Side-chain recognition between a minibinder and MazF

The target was a bacterial protein of the MazF family, whose members are known as the toxins of toxin–antitoxin systems. Its binding site combined strands, bearing both hydrophobic and basic side chains, with the largely polar loops beside them.

Target sequence: MYKQRDILLIPIPFTDLTSSKKRPVLVLSNDDYNSKTDDIIVVAITSNFTSKDYSVFITNSDLLEGNLKIDSCIRVDKIYTLAQNIVIKKFGEVNDDVMNRVKNKINELIK

Starting minibinder, 65 residues: NRLYRRLKGLVDNEDDATMVLFMLAQMYGETKAEGPSKKNIKMLKELRSMIRKFKKMEREYAAAQ

Modelled complex:
């Protein structure tokens, strides 16, 4: 099933000409949670156009799997619970360094 | 336009087109949220044109499989 550190593609609602059928997210929830529930807890991945507090910058070299052609950032303050059955596919996986940086930023957010 | 050519050069498969479309959709949404101005209306028009082109590219890669 889906694992912590996976980058997944999920659908977004199409409401007008903003038309990407898919967006990337990073799985935060641990493997125990993911195996026991119908849900996953994720954070949004965005394109790196604006610097935001509580973001972790990533490039393709930060992936164990997959290929980000466009530099991105993980918005650790954009947390969502999603049904696992809406996932389109696994796009990739971040390395341990990225996951540690994400965990540190979450800790800063909730202190 | 130079932005279009740079982005086109990044696309080698369907997934690449999807990621470029995701980026363009974010730019579109941010520009729209800033409200109507002459600059923003022009930018939205350019983004719509690029989105149409990359949607076509995404479909073409999908059909080639």
């Amino acid at each position: 099933m889906y694992k912590q550190r996976d980058i997944l593609l999920i659908p977004i609602p199409f409401t007008d000409l903003t038309s990407s059928k898919k967006r990337p997210v990073l799985v935060l929830s641990n493997d125990d949670y993911n195996s026991k529930t119908d849900d996953i807890i994720v954070v949004a991945i965005t394109s790196n156009f604006t610097s935001k507090d509580y973001s972790v910058f990533i490039t393709n070299s930060d992936l164990l799997e997959g290929n980000l052609k466009i530099d991105s950032c993980i918005r650790v303050d954009k947390i969502y619970t999603l049904a696992q059955n809406i996932v389109i596919k696994k796009f990739g996986e971040v390395n341990d360094d990225v996951m540690n940086r994400v965990k540190n930023k979450i800790n800063e957010l909730i202190k | 336009n130079r932005l279009y050519r740079r982005l086109k050069g990044l696309v080698d498969n369907e997934d690449d087109a999807t990621m470029v479309l995701f980026m363009l959709a974010q730019m579109y949404g941010e520009t729209k949220a800033e409200g109507p101005s002459k600059k923003n209306i022009k930018m939205l028009k350019e983004l719509r044109s690029m989105i149409r082109k990359f949607k076509k590219m995404e479909r073409e890669y999908a059909a080639a499989q």

On the target, the strands contributed Lys22, Arg23, Pro24, Ile45, Thr46, Lys89 and Phe91, and the loops ran through Ser19, Ser47 and Lys69. The structures and effects on binding described here were computed by a model that predicts complexes and rates their interfaces; none was measured. Each round mutated the working design, meaning the highest-ranked binder up to that point.

Round 1 tested Asp12Val, at a binder loop residue that formed a salt bridge with target Lys69. The predicted effect was negative. The model could not place the variant reliably, but valine cannot pair with a lysine's charge, so the missing bridge was the likely cause.

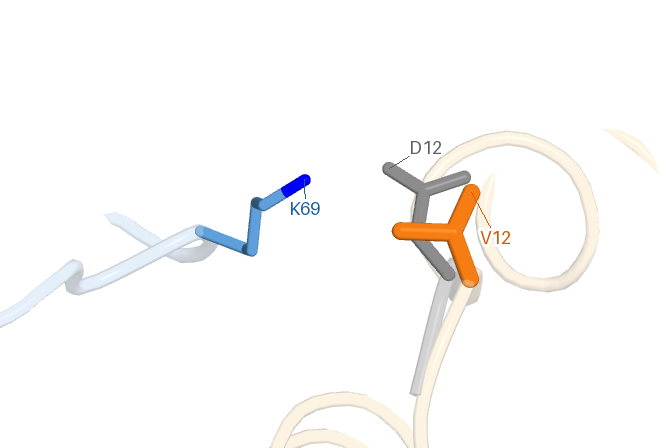
Asp12Val overlaid on the earlier pose beside target Lys69, with the old side chain gray, the new one orange and target residues blue. These views use one predicted model apiece and draw its polar contacts as dashes; the text goes by what most predictions agree on, which may be fewer bonds.

Round 2 combined Leu3Phe/Leu10Phe/Phe22Ser. In the binder's first helix, Leu3 had no lasting contact and Leu10 grazed target Lys69 and Ile70; in its second, Phe22 lay against target Arg23, Pro24, Ile45 and Thr46. Computed binding went down, and no dependable complex emerged. Loss of the broad aromatic contact was a plausible cause, though it was not isolated.

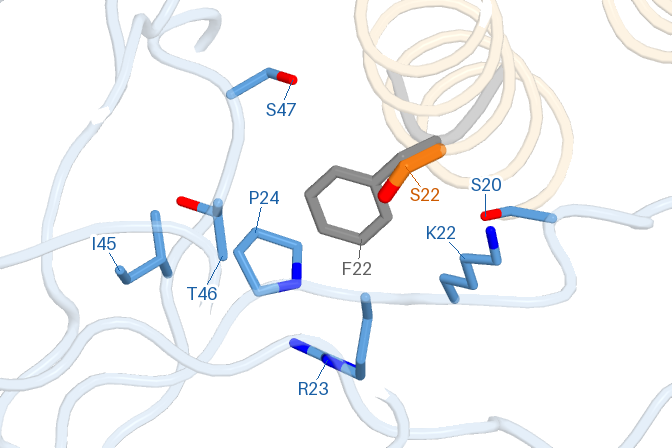
Phe22Ser overlaid on the earlier pose, near target Arg23, Pro24, Ile45 and Thr46.

In round 3, Gln26Ile replaced a second-helix residue that hydrogen-bonded to target Ser47, including its backbone. The variant ranked lower. Its placement was uncertain, but an isoleucine side chain offers no hydrogen bonds, which probably mattered against this loop.

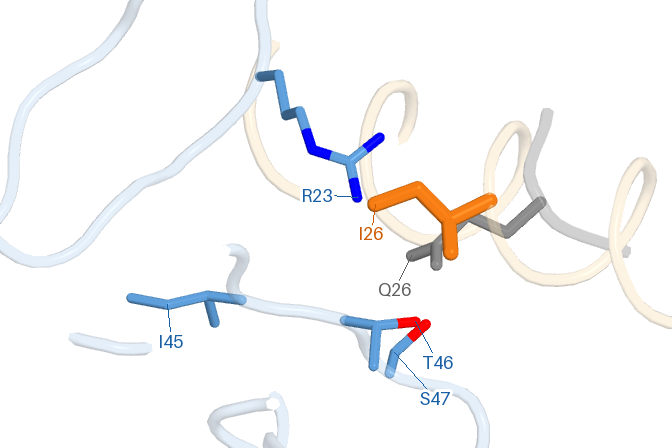
Gln26Ile with target Arg23, Ile45, Thr46 and Ser47.

Round 4 introduced Phe22Met/Met27Gly/Arg48Lys. Binder Phe22 covered the patch around target Pro24, Met27 leaned on target Phe49, and Arg48, in the third helix, touched target Leu17. By the model, this variant was less likely to bind, and its position was unresolved. Smaller side chains may have thinned the packing, and glycine may have loosened the helix.

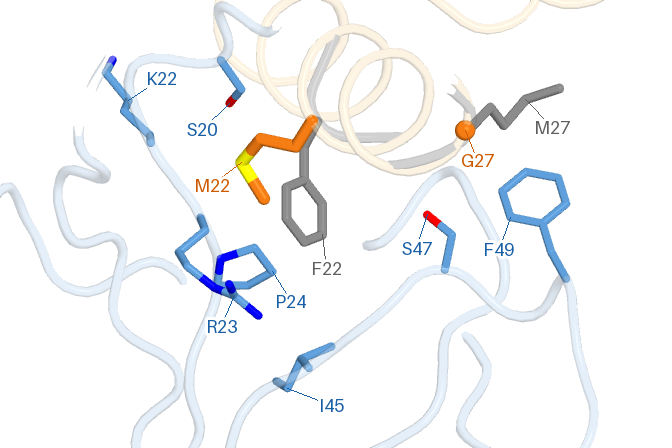
Phe22Met/Met27Gly overlaid on the earlier pose, near target Arg23, Pro24, Ile45 and Phe49.

Round 5 made Met19Gln in the second helix, where methionine nestled against target Pro24, Leu68 and Phe91. The result was expected to be a weaker binder. No reliable structure was obtained, although an amide might have suited those hydrophobic neighbors poorly in this setting.

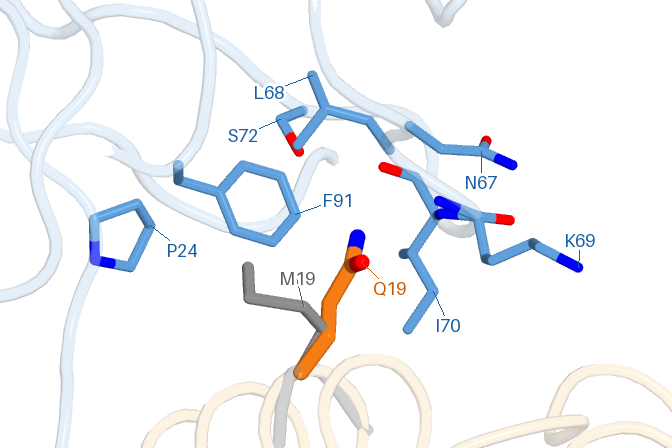
Met19Gln overlaid on the earlier pose, near target Pro24, Leu68 and Phe91.

Round 6 tried Met23Tyr, one helical turn along, where methionine touched target Phe49 and Ile70. Computed binding went up, and the variant became the working design. Tyrosine kept both partners and reached target Ser47, perhaps because a ring with a polar tip suited this mixed surface. The gain came although binder Val20 lost contact with target Ile70, and binder Phe22 with target Ile45.

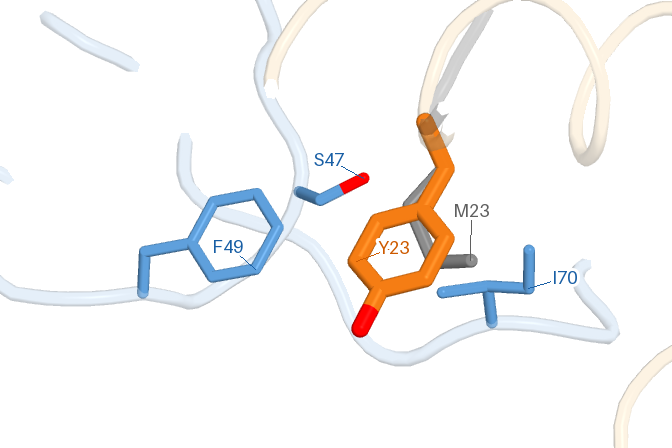
Met23Tyr with target Ser47, Phe49 and Ile70.

Round 7 brought Glu14Leu/Tyr23Gln/Tyr28Phe to the second helix. Binder Glu14 had paired with target Lys22, Tyr23 held the contacts just described, and Tyr28 brushed target Thr18. The variant ranked far lower and had no trustworthy pose. Giving up a salt bridge and an aromatic contact together could have accounted for this.

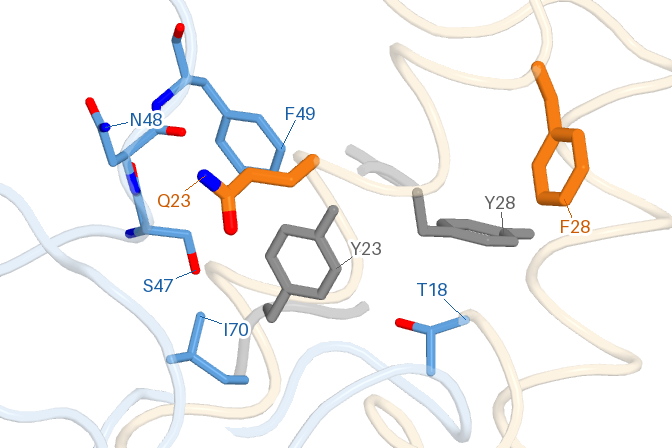
Tyr23Gln/Tyr28Phe overlaid on the earlier pose, near target Thr18, Ser47, Phe49 and Ile70.

Round 8 applied Met19Gln to the tyrosine-bearing design, in which the methionine rested on target Pro24 and Phe91. The predicted effect was strongly negative, with no settled binding geometry. Apparently nothing here made up for the lost hydrophobic packing.

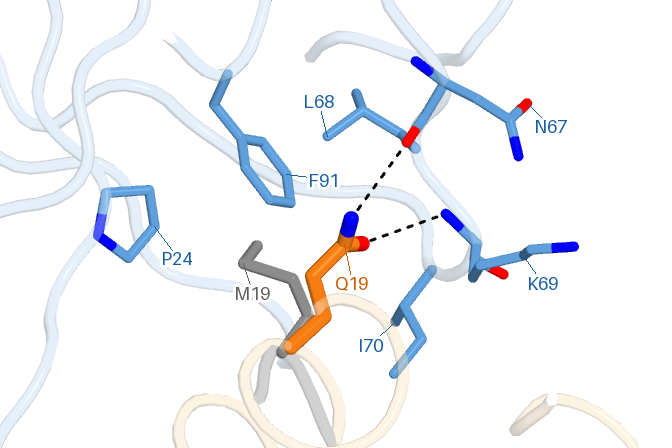
Met19Gln with target Pro24, Phe91 and the loop from Asn67 to Ile70.

Round 9 combined Met19Gln/Ala25Asn/Gln26Glu. Besides that same methionine, it replaced Ala25, which sat against target Ser19, and Gln26, which touched target Thr46 and bonded to the backbone of target Ser47. The variant ranked higher, and all three mutations were carried forward.

Binder Gln19 now hydrogen-bonded to the backbone of target Asn67 and Lys69 while lying against Lys69 and Phe91. Binder Glu26 touched target Thr46 and Asn48 and bonded to the backbone of Ser47 and Asn48, whereas binder Asn25 found no regular partner. Exposed loop backbone offers good partners for polar side chains, so the helix may have gained two mutually supporting anchors. Met19Gln had ranked lower alone, which suggested that its value depended on the accompanying mutations, but no single one could be credited.

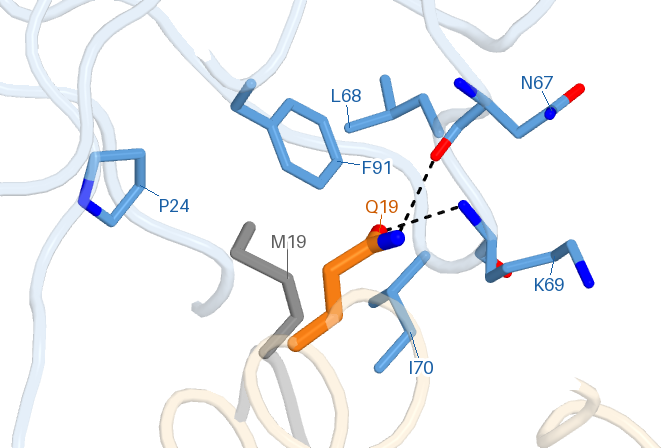
Met19Gln with target Pro24, Asn67, Lys69 and Phe91.

In round 10, Thr18Tyr enlarged a second-helix residue lying against target Lys22. Computed binding went down. Tyrosine retained that contact, bonded to the lysine's backbone and reached target Leu9, but binder Glu58 lost its salt bridge to the same lysine. That loss may have outweighed the additions.

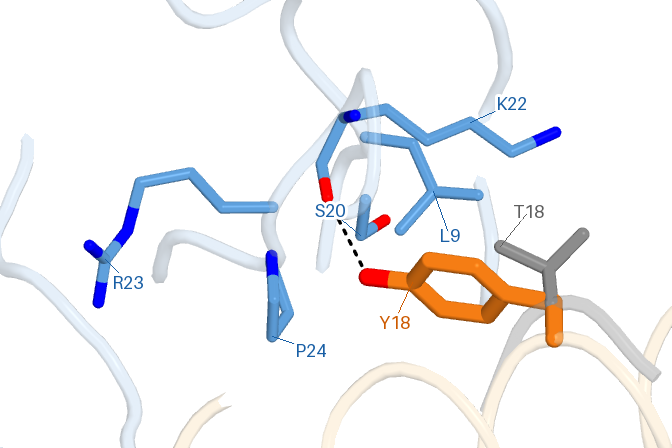
Thr18Tyr with target Leu9, Lys22, Arg23 and Pro24.

Round 11 tested Phe22Asp/Asn25Lys/Glu26Gln. Binder Phe22 covered target Arg23, Pro24, Ile45 and Thr46, while the binder's Asn25 was unengaged and its Glu26 held the backbone of target Ser47 and Asn48. The model judged the variant much less likely to bind and could not seat it convincingly. A small charged group in place of the ring was one probable liability, though the other mutations may have contributed.

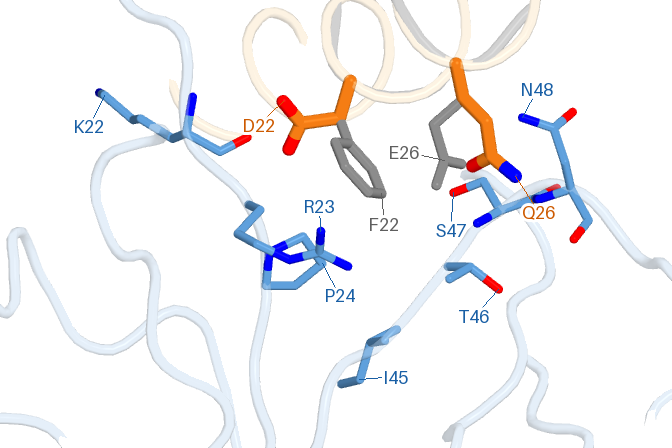
Phe22Asp/Glu26Gln overlaid on the earlier pose, near target Pro24, Thr46, Ser47 and Asn48.

Round 12 changed only the backbone-binding glutamate, through Glu26His. Computed binding fell sharply. Histidine rested on target Ser47 and Phe49 without the former hydrogen bonds. Binder Asp15 parted from target Phe91, and binder Glu30 from target Asn48. New contacts, from binder Gln19 to the target's Ile70 backbone and from binder Asn25 to target Lys21, apparently could not replace the glutamate's grip on the loop.

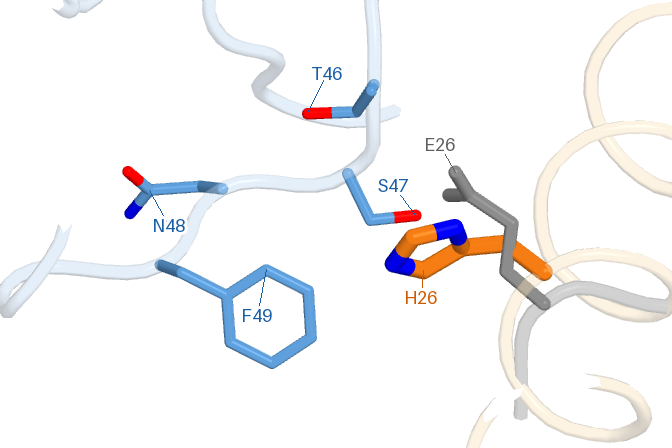
Glu26His with target Thr46, Ser47, Asn48 and Phe49.

Round 13 made Phe22Trp, enlarging the ring that lay on target Arg23, Pro24, Ile45 and Thr46. The predicted effect was about neutral, and phenylalanine was retained. Tryptophan met target Leu9, Pro24 and Phe91 and hydrogen-bonded to target Ser47, while binder Asn25 reached target Lys21. The larger aromatic seemed to exchange one set of contacts for another of similar worth.

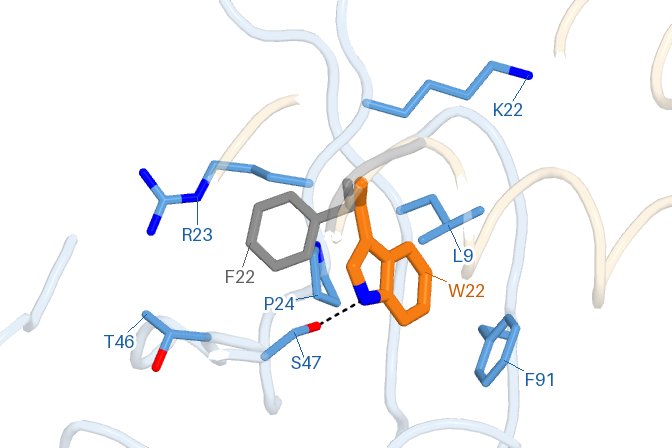
Phe22Trp with target Leu9, Pro24, Ser47 and Phe91.

Round 14 spread Leu10Phe/Met27Leu/Glu58Tyr over three helices. Binder Leu10 made a backbone hydrogen bond to target Lys69, Met27 skimmed target Asn48, and Glu58 paired with target Lys22. The variant was expected to be a far weaker binder, and its contacts could not be assigned. The missing charge pair or extra bulk near the lysine-bearing loop could have been responsible.

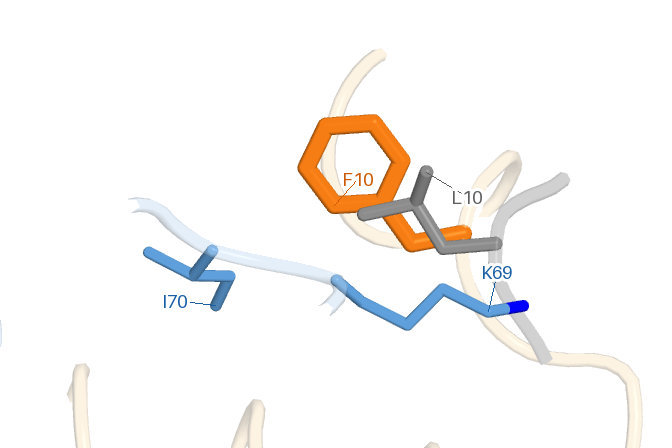
Leu10Phe with target Lys69 and Ile70.

In round 15, Glu14Phe replaced a residue that by then only grazed target Lys22. Computed binding was essentially unchanged, and the mutation was not kept. Phenylalanine leaned on target Lys89, and binder Gln19 added a bond to the backbone of target Ile70. Probably little was lost with the glutamate, but the contacts did not explain why the additions brought no benefit.

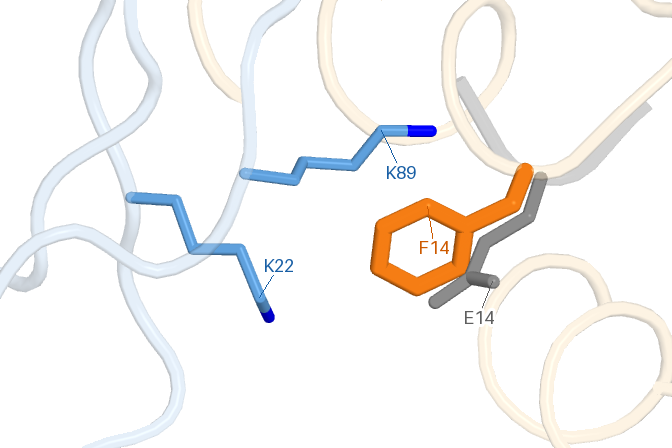
Glu14Phe with target Lys22 and Lys89.

Round 16 tried Asp12Trp at the loop residue still paired with target Lys69. The variant ranked much lower, with no credible placement. Like valine earlier, tryptophan removed the negative charge, supporting the inference that this salt bridge mattered, although neither may have suited the loop's shape.

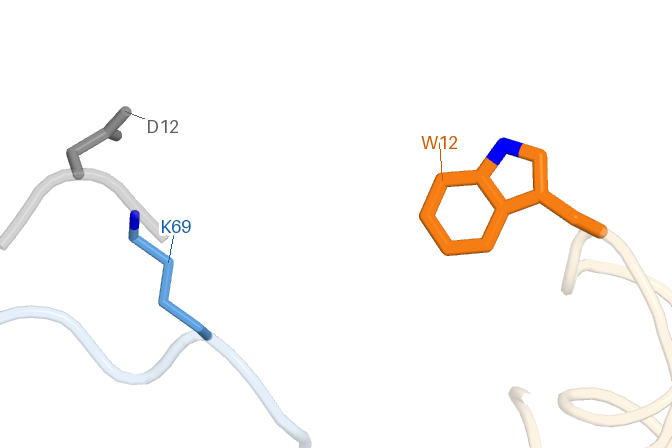
Asp12Trp overlaid on the earlier pose beside target Lys69.

Round 17 introduced Asn25Thr at a second-helix position lacking a consistent target partner. The predicted effect was positive, and this became the working design. Threonine fitted against target Ser19 and Ser20 and bonded to the latter's backbone. In the binder's third helix, Arg48 and Ile51 gained contact with target Thr18, and Lys55 bonded to the backbone of target Leu17. The compact, hydroxyl-bearing side chain may have helped this loop settle against both helices.

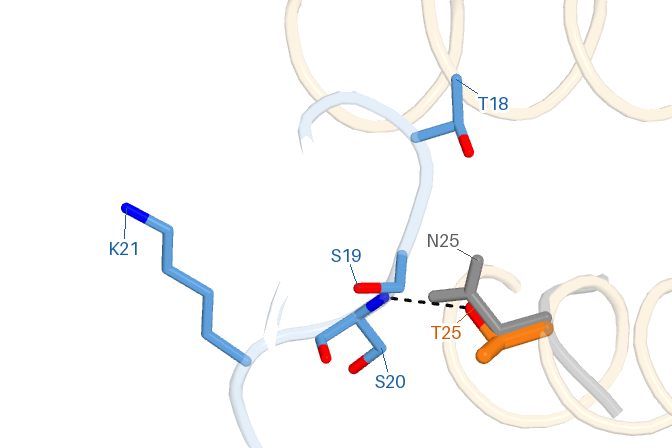
Asn25Thr with target Thr18, Ser19, Ser20 and Lys21.

Round 18 tested Gln19Leu. The glutamine had bonded to the backbone of target Asn67 and Lys69 and touched target Leu68, Lys69 and Phe91. Computed binding went down. Leucine made only glancing contacts there; binder Thr25 also lost its packing against target Ser20, and binder Arg48 and Ile51 left target Thr18. A branched hydrocarbon apparently could not match the amide's reach and hydrogen bonding.

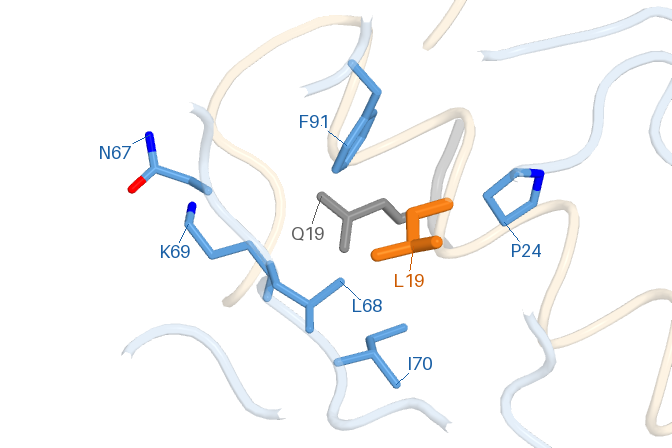
Gln19Leu with target Pro24, Asn67, Leu68, Lys69 and Phe91.

Round 19 replaced the same loop-binding glutamine through Gln19Arg. By the model, the variant was far less likely to bind. No reliable complex showed why, but a long cationic side chain may have been crowded there or repelled by target Lys69.

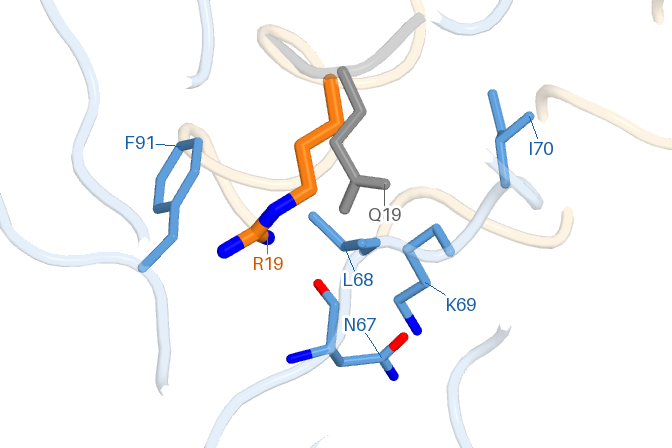
Gln19Arg with target Asn67, Leu68, Lys69, Ile70 and Phe91.

The best design overall came from round 17 and differed from the start by Met19Gln/Met23Tyr/Ala25Thr/Gln26Glu. It ranked far higher than the starting design, and its interface was predicted with confidence.

Final sequence: NRLYRRLKGLVDNEDDATQVLFYLTEMYGETKAEGPSKKNIKMLKELRSMIRKFKKMEREYAAAQ

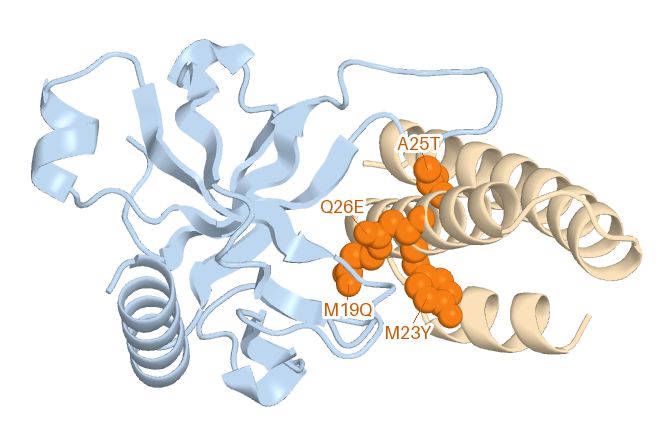
The whole final complex, with the target pale blue, the binder pale orange and side chains that differ from the start as orange spheres.

Taken together, the predictions favored a binder whose second helix set aromatic packing between polar anchors to the target's backbone. Binder position 22 suited phenylalanine, or about equally tryptophan, over target Pro24, and position 23 suited tyrosine against target Ser47 and Ile70. The anchors were Gln19 at target Asn67 and Lys69, Thr25 at target Ser20, and Glu26 at target Ser47, with the glutamine favored only when introduced alongside changes at positions 25 and 26. Around them, acidic binder residues met the target's lysines: Asp12 and Asp16 at Lys69, Asp15 at Lys89, and Glu14 and Glu58 at Lys22.

On the binder, the predictions disfavored hydrophobic replacements for Asp12, tyrosine at position 18, leucine or arginine in place of Gln19, and isoleucine or histidine at position 26. Every variant lacking an aromatic ring at position 22 also ranked lower, though each carried other mutations. Added bulk generally brought no predicted advantage when it cost an established salt bridge or backbone hydrogen bond.